The target is a bacterial hydrogenase formation chaperone of the HypC/HybG/HupF family.

Target sequence: MCLGVPGCIESISEEDSLTRMGKVGFGGISCEVSLAYVPEARVGDYVLVHVGFALQVVDQNEAQRILEEIGKIEDLMQDDNGKLRPSPPLENPL

Starting binder sequence: SSEAAAERARMRREIRKMRRFRRKLIREYREAGIPEDENVRMAEEKIEMLKNPGLSRSTKQMLILQVKYIFALMLRKIRAAEAAAAQ

A model of the two together, with the target as the first chain:
């Protein structure tokens, strides 16, 4: 199936037309996205975005977790040797 | 222009970083005993699409975001397999 990325609705163009539009944030970038398929979605809701369309409202906690994981990927991609920054403090195992 | 050349160079560096990281995750799949899945193929397809110089900036940004999400999914599987092995 298609890969959708969760994002947070930052603003909605006020228009009750068939072409509802909003700006959706993904933790560092924002994209203009059609909200025509999610007429119930409001600013602050999280939506699954694919090919310029929001497909459904999704759980906020899961969406935030995914966006946090994406942000961590960027950090991991930059840390090739670990020489540029010290390792984070050790997590305590239980 | 020199701005366009700088942007192409930045994109090439980004592609190299993504391919390097993809190879790292594939090695970790192997070490964890995870068979290659659709995530491996999808990540390569999206990275390959970024080579198209005709893409809009927003399309490039979304493709990069999708690649990072695929990498996050791959890492979740690696972590889950490692946790299962530790039981």
């Amino acid at each position: 199936m298609c890969l959708g990325v969760p994002g947070c609705i930052e603003s909605i163009s006020e228009e009750d037309s068939l072409t509802r539009m909003g700006k959706v944030g993904f933790g560092g970038i924002s994209c203009e996205v059609s909200l025509a398929y999610v007429p119930e979605a409001r600013v602050g809701d999280y939506v699954l975005v694919h090919v310029g369309f929001a497909l459904q409202v999704v759980d906020q906690n899961e969406a935030q977790r995914i966006l946090e994981e994406i942000g961590k990927i960027e950090d991991l991609m930059q840390d090739d040797n670990g020489k540029l920054r010290p390792s984070p403090p050790l997590e305590n195992p239980l | 222009s020199s701005e366009a050349a700088a942007e192409r160079a930045r994109m090439r560096r980004e592609i190299r970083k993504m391919r390097r990281f993809r190879r790292k995750l594939i090695r970790e799949y192997r070490e964890a005993g995870i068979p290659e899945d659709e995530n491996v193929r999808m990540a390569e397809e999206k990275i390959e699409m970024l080579k198209n110089p005709g893409l809009s900036r927003s399309t490039k940004q979304m493709l990069i975001l999708q690649v990072k999400y695929i990498f996050a999914l791959m890492l979740r599987k690696i972590r889950a397999a490692e946790a299962a092995a530790a039981q």

All structures and changes in binding described here are computed predictions, not measurements.

## Design 1

Lys68Pro/Phe71Tyr/Leu75Tyr/Arg76Lys, all in binder helix 3, reduces predicted binding relative to the starting design. Pro68 loses the lysine's salt bridge to target Glu74 and its contact with Met77, while Lys76 loses the arginine's bridges to target Glu62 and Glu69. Both tyrosines lie against target Ile73, but the binder shifts. Proline may distort the helix, although its effect is not isolated.

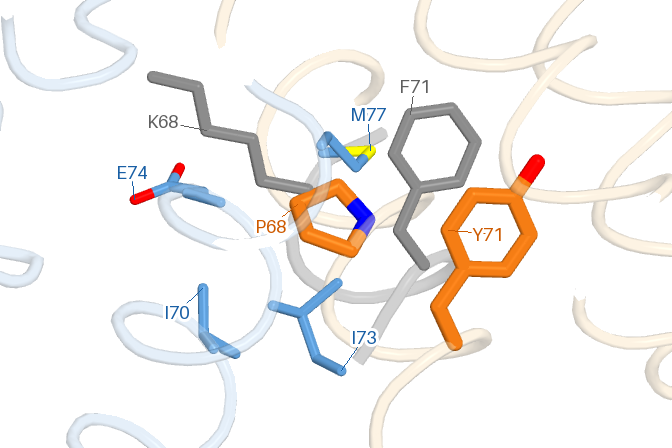
Lys68Pro/Phe71Tyr near target Ile70, Ile73, Glu74 and Met77, with old side chains gray, new ones orange and target residues blue. Here and below, any dashes link polar atoms that lie close in one sampled model; a bond that most other predictions lack is treated as absent in the text.

## Design 2

Leu65Glu underperforms the starting design in silico. The helix 3 leucine rests on target Val5, Phe26 and Ile29; glutamate keeps only Val5, and the binder moves. This hydrophobic patch probably accommodates a charge poorly.

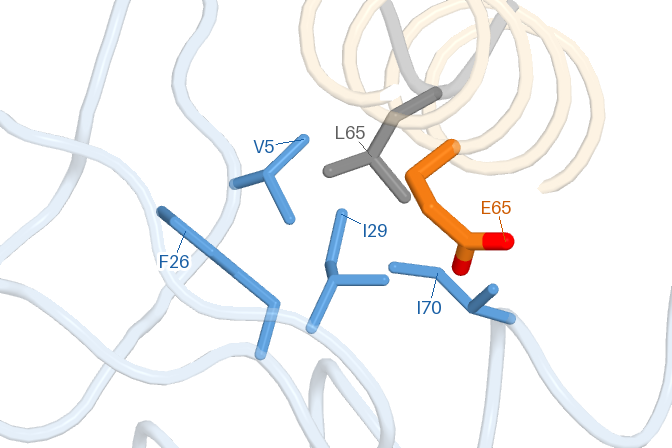
Leu65Glu near target Val5, Phe26 and Ile29.

## Design 3

Glu14Arg/Lys17Glu/Arg20Gln/Leu75Ile leaves predicted binding essentially unchanged, so the starting design stays. In helix 1, Arg14 turns a repulsion from target Glu74 into a salt bridge, while Glu17 does the reverse and loses contact with target Met77. These effects may cancel. Binder positions 20 and 75 remain peripheral.

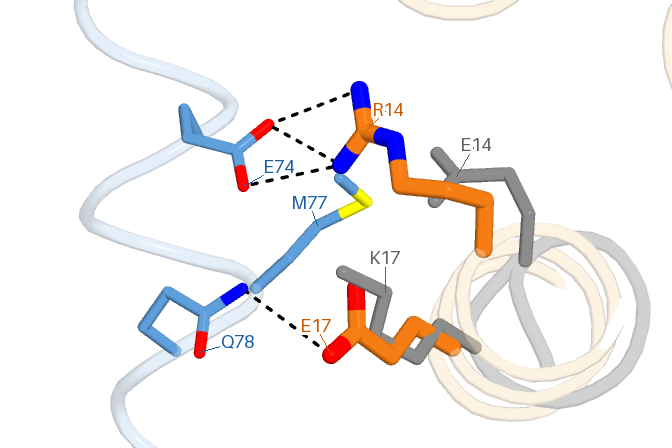
Glu14Arg/Lys17Glu near target Glu74 and Met77.

## Design 4

With Lys68Tyr/Tyr69Val, predicted affinity decreases. Tyr68 preserves the lysine's packing but cannot form its salt bridge to target Glu74. The smaller Val69 keeps target Ile70 and picks up Val5, but no longer reaches Leu3 or Ile66. Either replacement could account for the loss.

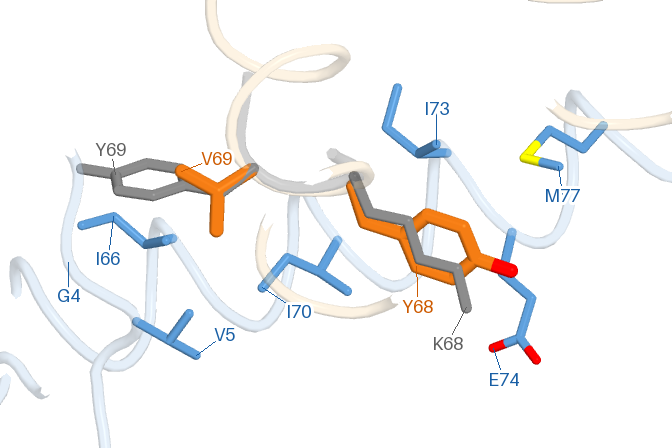
Lys68Tyr/Tyr69Val near target Val5, Ile66, Ile70, Ile73 and Glu74.

## Design 5

Phe21Ser/Gln61Arg gives a large predicted loss, and the binder can no longer be placed reliably. Phe21, in helix 1, had covered Ile73, Leu76 and Met77 on a target helix, and Gln61, in helix 3, had touched target Ile29. A small, polar serine probably cannot replace the ring, though the arginine may also contribute.

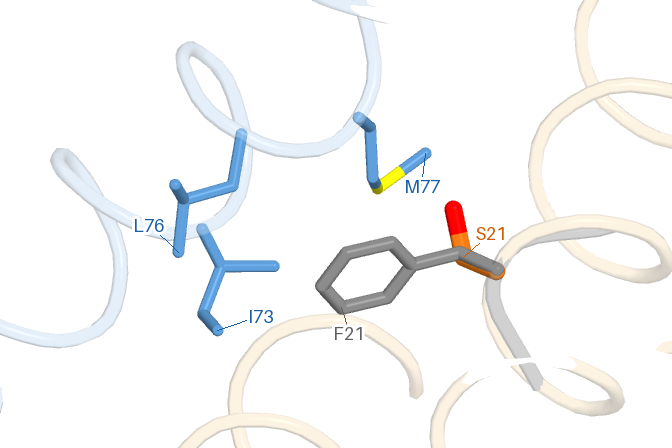
Phe21Ser, laid onto the earlier design's pose, near target Ile73, Leu76 and Met77.

## Design 6

Gln66Glu improves predicted binding and becomes the best design so far. The helix 3 glutamine only grazes target Leu3, Val5 and His50, whereas glutamate settles against Val5. An acid may suit the neighboring histidine, but no hydrogen bond to it appears here, so the contacts explain the gain only partly.

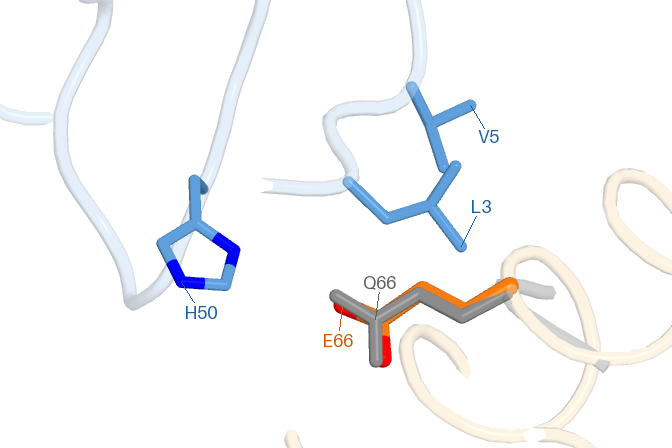
Gln66Glu near target Leu3, Val5 and His50.

## Design 7

For Lys17Tyr/Phe21Ala/Ser58Asp/Lys68Arg, predicted affinity decreases sharply from design 6, and the binding orientation becomes uncertain. The replacements affect the binder lysines paired with target Glu74, the peripheral Ser58, and the ring covering target Ile73, Leu76 and Met77. Shrinking Phe21 is shared with design 5, making it a plausible but unproven cause.

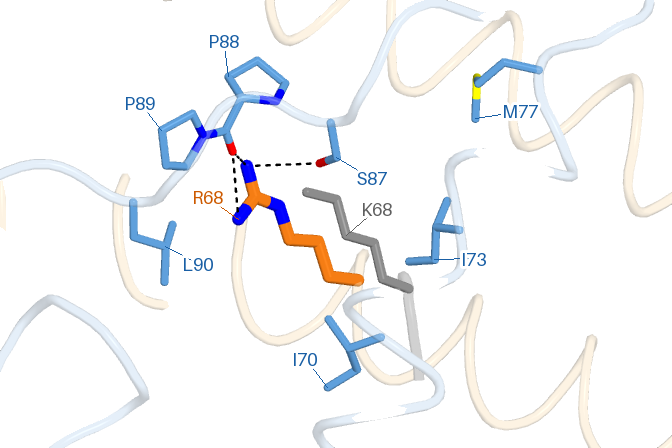
Lys68Arg near target Ile70, Ile73 and Met77.

## Design 8

Lys17Leu/Met62Ser/Tyr69Glu/Ile70Lys also underperforms by a wide margin in silico, with no dependable model of the complex. Binder Met62 had contacted target Phe26 and Cys31, Tyr69 had spanned Leu3, Gly4, Ile66 and Ile70, and binder Ile70 had touched Leu3. Polar or charged side chains probably suit these largely nonpolar surfaces poorly. Leu17 also cannot form a salt bridge to target Glu74.

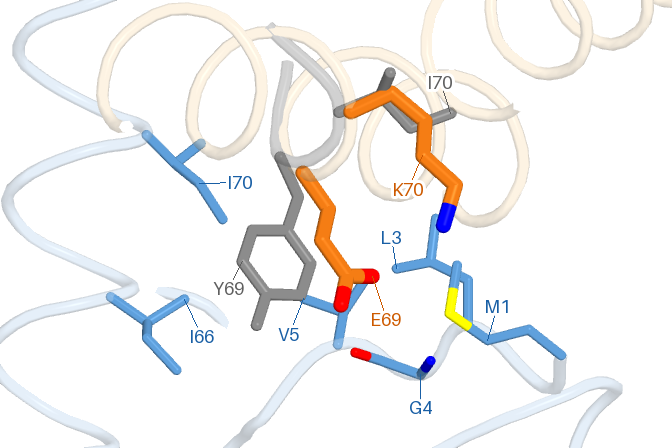
Tyr69Glu/Ile70Lys, laid onto the earlier design's pose, near target Leu3, Gly4, Ile66 and Ile70.

## Design 9

Ile15Val/Ala32Leu/Met42Gln/Ala72Val has little effect on predicted binding and is not retained. Binder positions 15 and 32 lie off the interface, and 42 at its edge. In helix 3, Val72 extends the alanine's contact with target Ile73 to Glu69 and Ile70, while binder Leu65 loses target Ile29. A modestly larger side chain seems tolerated at 72.

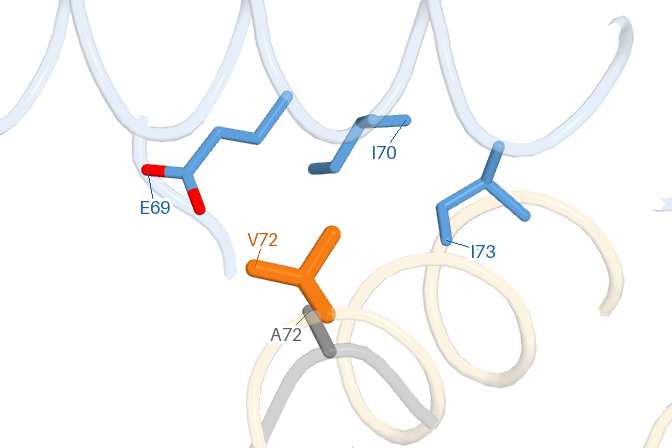
Ala72Val near target Glu69, Ile70 and Ile73.

## Design 10

Predicted binding is about the same with Glu28Lys/Met62Ile, and design 6 remains the best design so far. Binder position 28 makes no lasting contact with either side chain. Ile62 keeps the methionine's partners, target Phe26 and Cys31, and adds Val49, while binder Glu66 gains a hydrogen bond to target His50. These extra contacts yield no evident benefit here.

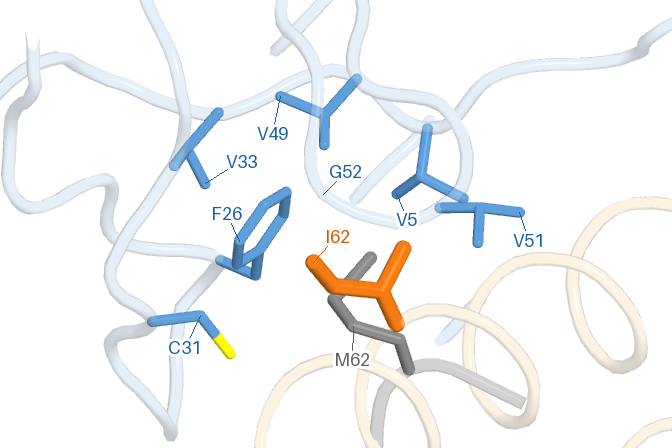
Met62Ile near target Phe26, Cys31 and Val49.

## Design 11

Glu14Ile/Ala72Gly strongly reduces predicted binding. Ile14 removes a repulsion from target Glu74, but binder Lys17 loses its salt bridge to that residue. Gly72 lacks the methyl group that sat against target Ile73, and glycine tends to destabilize helices. It is the likelier cause, although the replacements are not tested separately.

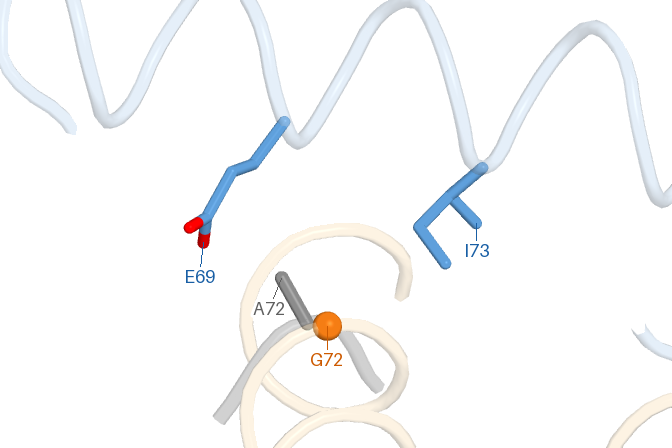
Ala72Gly near target Glu69 and Ile73.

## Design 12

Lys17Arg/Met18Leu/Tyr69His/Arg76Lys performs on a par with design 6 in silico and is not carried forward. Arg17 maintains the salt bridge to target Glu74, and Leu18 the contact with Met77. His69 still lies against target Leu3, Ile66 and Ile70 and hydrogen-bonds to the Gly4 backbone, suggesting that another ring can stand in for tyrosine. The binder shifts, and Lys76 loses the bridges to target Glu62 and Glu69.

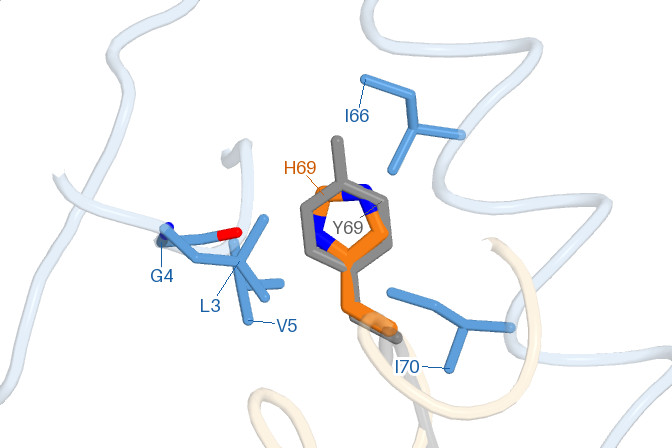
Tyr69His near target Leu3, Gly4, Ile66 and Ile70.

## Design 13

Asn52Asp/Ser58Asp/Met62Ile/Ile70Leu brings a predicted gain over design 6 and becomes the best design so far. Where serine only brushed target Cys31, Asp58 packs against it and hydrogen-bonds to the backbone of Glu32, on a target strand. Ile62 again reaches target Val49, and binder Glu66 hydrogen-bonds to His50 and the Val51 backbone. Leu70 keeps target Leu3, and loop residue Asp52 stays off the interface. Since Met62Ile brought no gain in design 10, Asp58 is a plausible contributor, but it is not isolated.

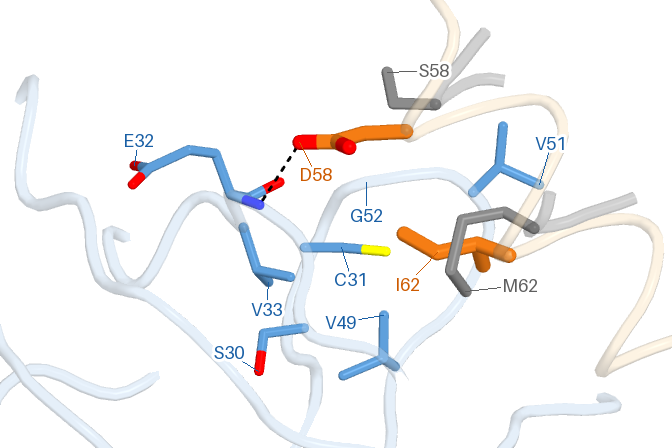
Ser58Asp/Met62Ile near target Cys31, Glu32 and Val49.

## Design 14

With Lys46Leu/Thr59Val, predicted affinity increases over design 13, making this the best design so far. Position 46, in binder helix 2, stays at the fringe of target His50. In helix 3, Val59 packs against target Val51, which threonine only skimmed. Exchanging a hydroxyl for a methyl group probably suits that nonpolar neighbor, though Leu46 may also help. Elsewhere, binder Glu66 gains target Gly4, and Tyr69 loses Leu3.

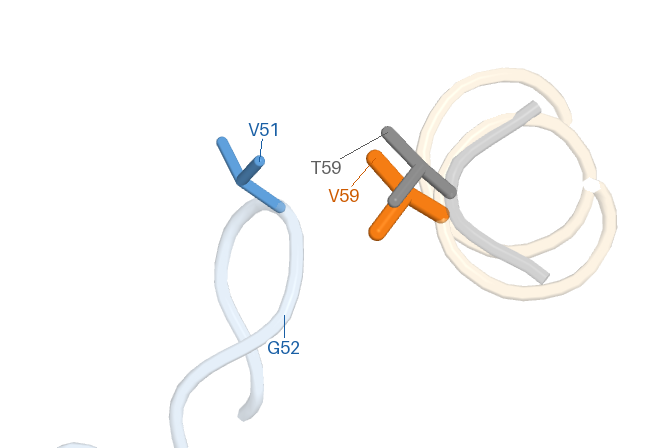
Thr59Val near target Val51 and Gly52.

## Design 15

Lys68Met/Arg76Lys leaves predicted binding near that of design 14 and is not retained. Met68 preserves the packing against target Ile70, Ile73, Glu74 and Met77 without the salt bridge, and Lys76 gives up the bridge to target Glu69. Neither bridge appears essential, and a flexible chain that fits may matter more than charge at binder position 68.

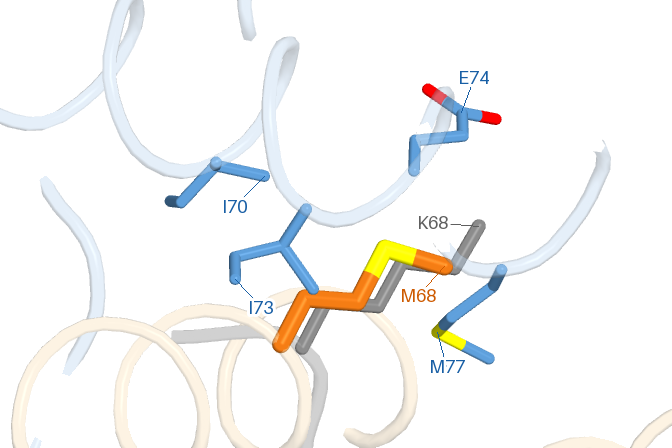
Lys68Met near target Ile70, Ile73, Glu74 and Met77.

## Design 16

Leu63Phe results in a predicted loss. The helix 3 leucine has only a glancing contact with target Val51, whereas phenylalanine packs against it. The contacts do not explain the result; the bulkier ring may fit poorly within the binder itself.

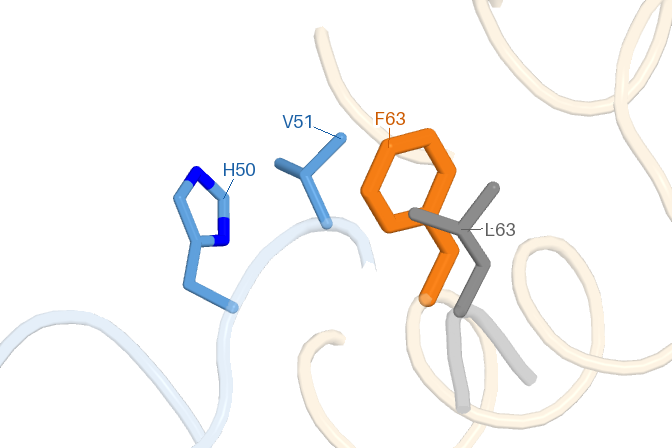
Leu63Phe near target His50 and Val51.

## Design 17

Ser2Gly/Arg10Glu/Ile15Val/Ile34Val makes no appreciable difference to predicted affinity, so design 14 stands. These positions, in binder helix 1 and the following loop, have no persistent target contact before or after replacement, which probably explains their tolerance.

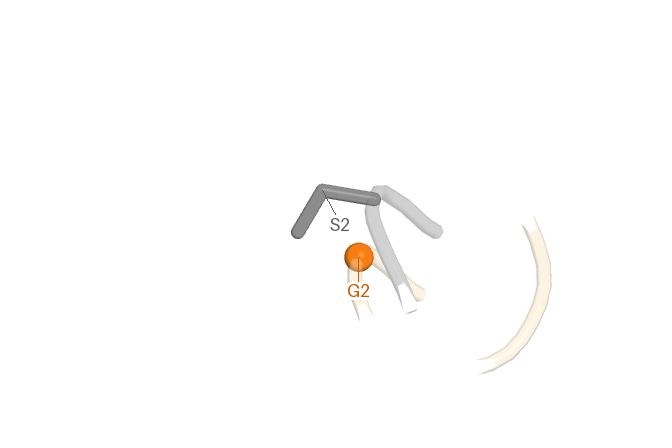
Ser2Gly, with no target residue close enough to be drawn.

## Design 18

Asn39Asp/Gln61Leu matches the best design so far in silico without displacing it. In helix 2, Asp39 loses a faint contact with target Met1. Leu61 keeps the glutamine's contact with target Ile29 and adds Cys31, but the extra nonpolar packing brings no net predicted gain.

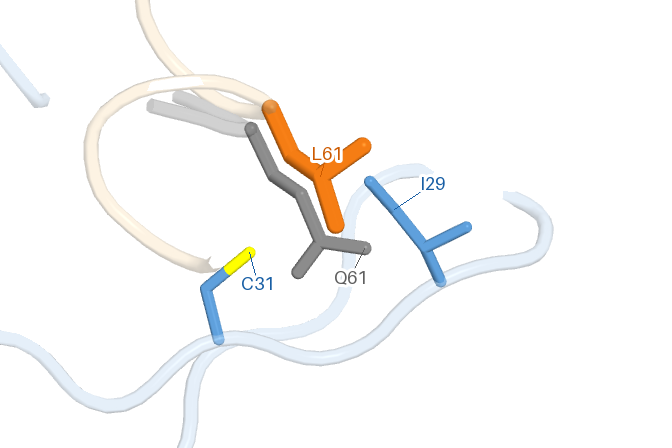
Gln61Leu near target Ile29 and Cys31.

## Design 19

Ala72Lys reduces predicted binding. Lysine keeps the alanine's contact with target Ile73 and reaches Glu69 without forming a salt bridge, while binder Lys68 loses its packing against target Glu74. A long, charged side chain probably fits this site less well than alanine or valine.

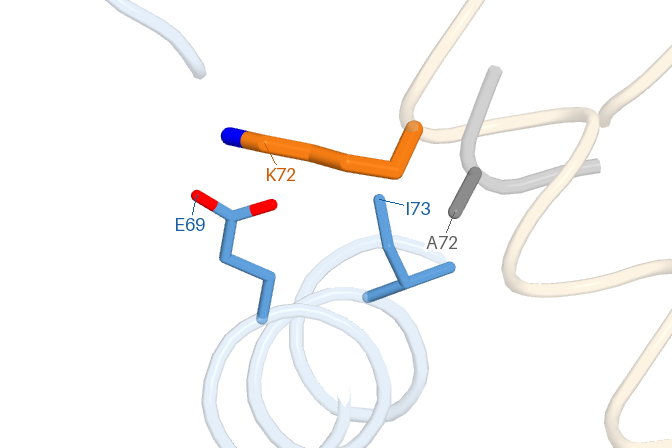
Ala72Lys near target Glu69 and Ile73.

## Overall best design

Design 14, carrying Lys46Leu/Asn52Asp/Ser58Asp/Thr59Val/Met62Ile/Gln66Glu/Ile70Leu, is the best overall. It far outperforms the starting design in silico, and its interface is predicted with confidence.

Final binder sequence: SSEAAAERARMRREIRKMRRFRRKLIREYREAGIPEDENVRMAEELIEMLKDPGLSRDVKQILILEVKYLFALMLRKIRAAEAAAAQ

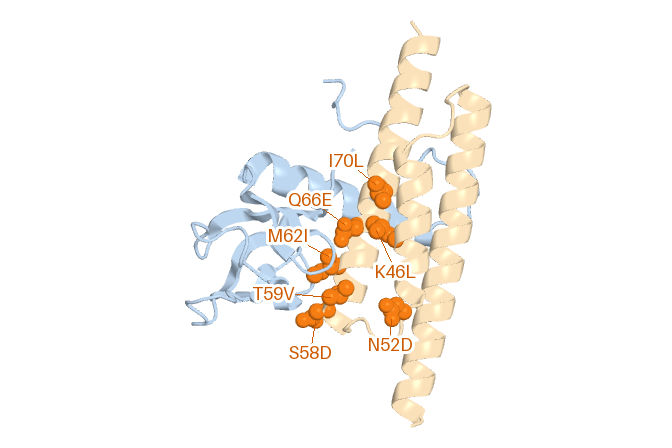
The final complex, with the target pale blue, the binder pale orange and side chains that differ from the start as orange spheres.

## What the predictions favor

The predictions favor a largely hydrophobic face on binder helix 3, supported by helix 1. Leu65 covers target Val5, Phe26 and Ile29, with Ile62 and Val59 extending the nonpolar packing to Cys31, Val49 and Val51. Against the target helix, they favor aromatic rings at binder positions 21 and 69, a flexible lysine or methionine at 68, and alanine or valine at 72. Binder Phe71, kept from the start, also covers target Ile73 and Met77.

Acidic side chains are favored where they find hydrogen-bond partners: binder Glu66 with target His50 and the Val51 backbone, and Asp58 with the Glu32 backbone. Of the retained replacements, only Gln66Glu is shown to improve predicted binding on its own. Salt bridges to the target's glutamates appear less important than packing.

Single replacements argue against glutamate at binder position 65, phenylalanine at 63 and lysine at 72. Combined replacements suggest also avoiding small residues at 21, proline or tyrosine at 68, valine or glutamate at 69, and glycine at 72. Added contacts alone do not ensure a predicted gain.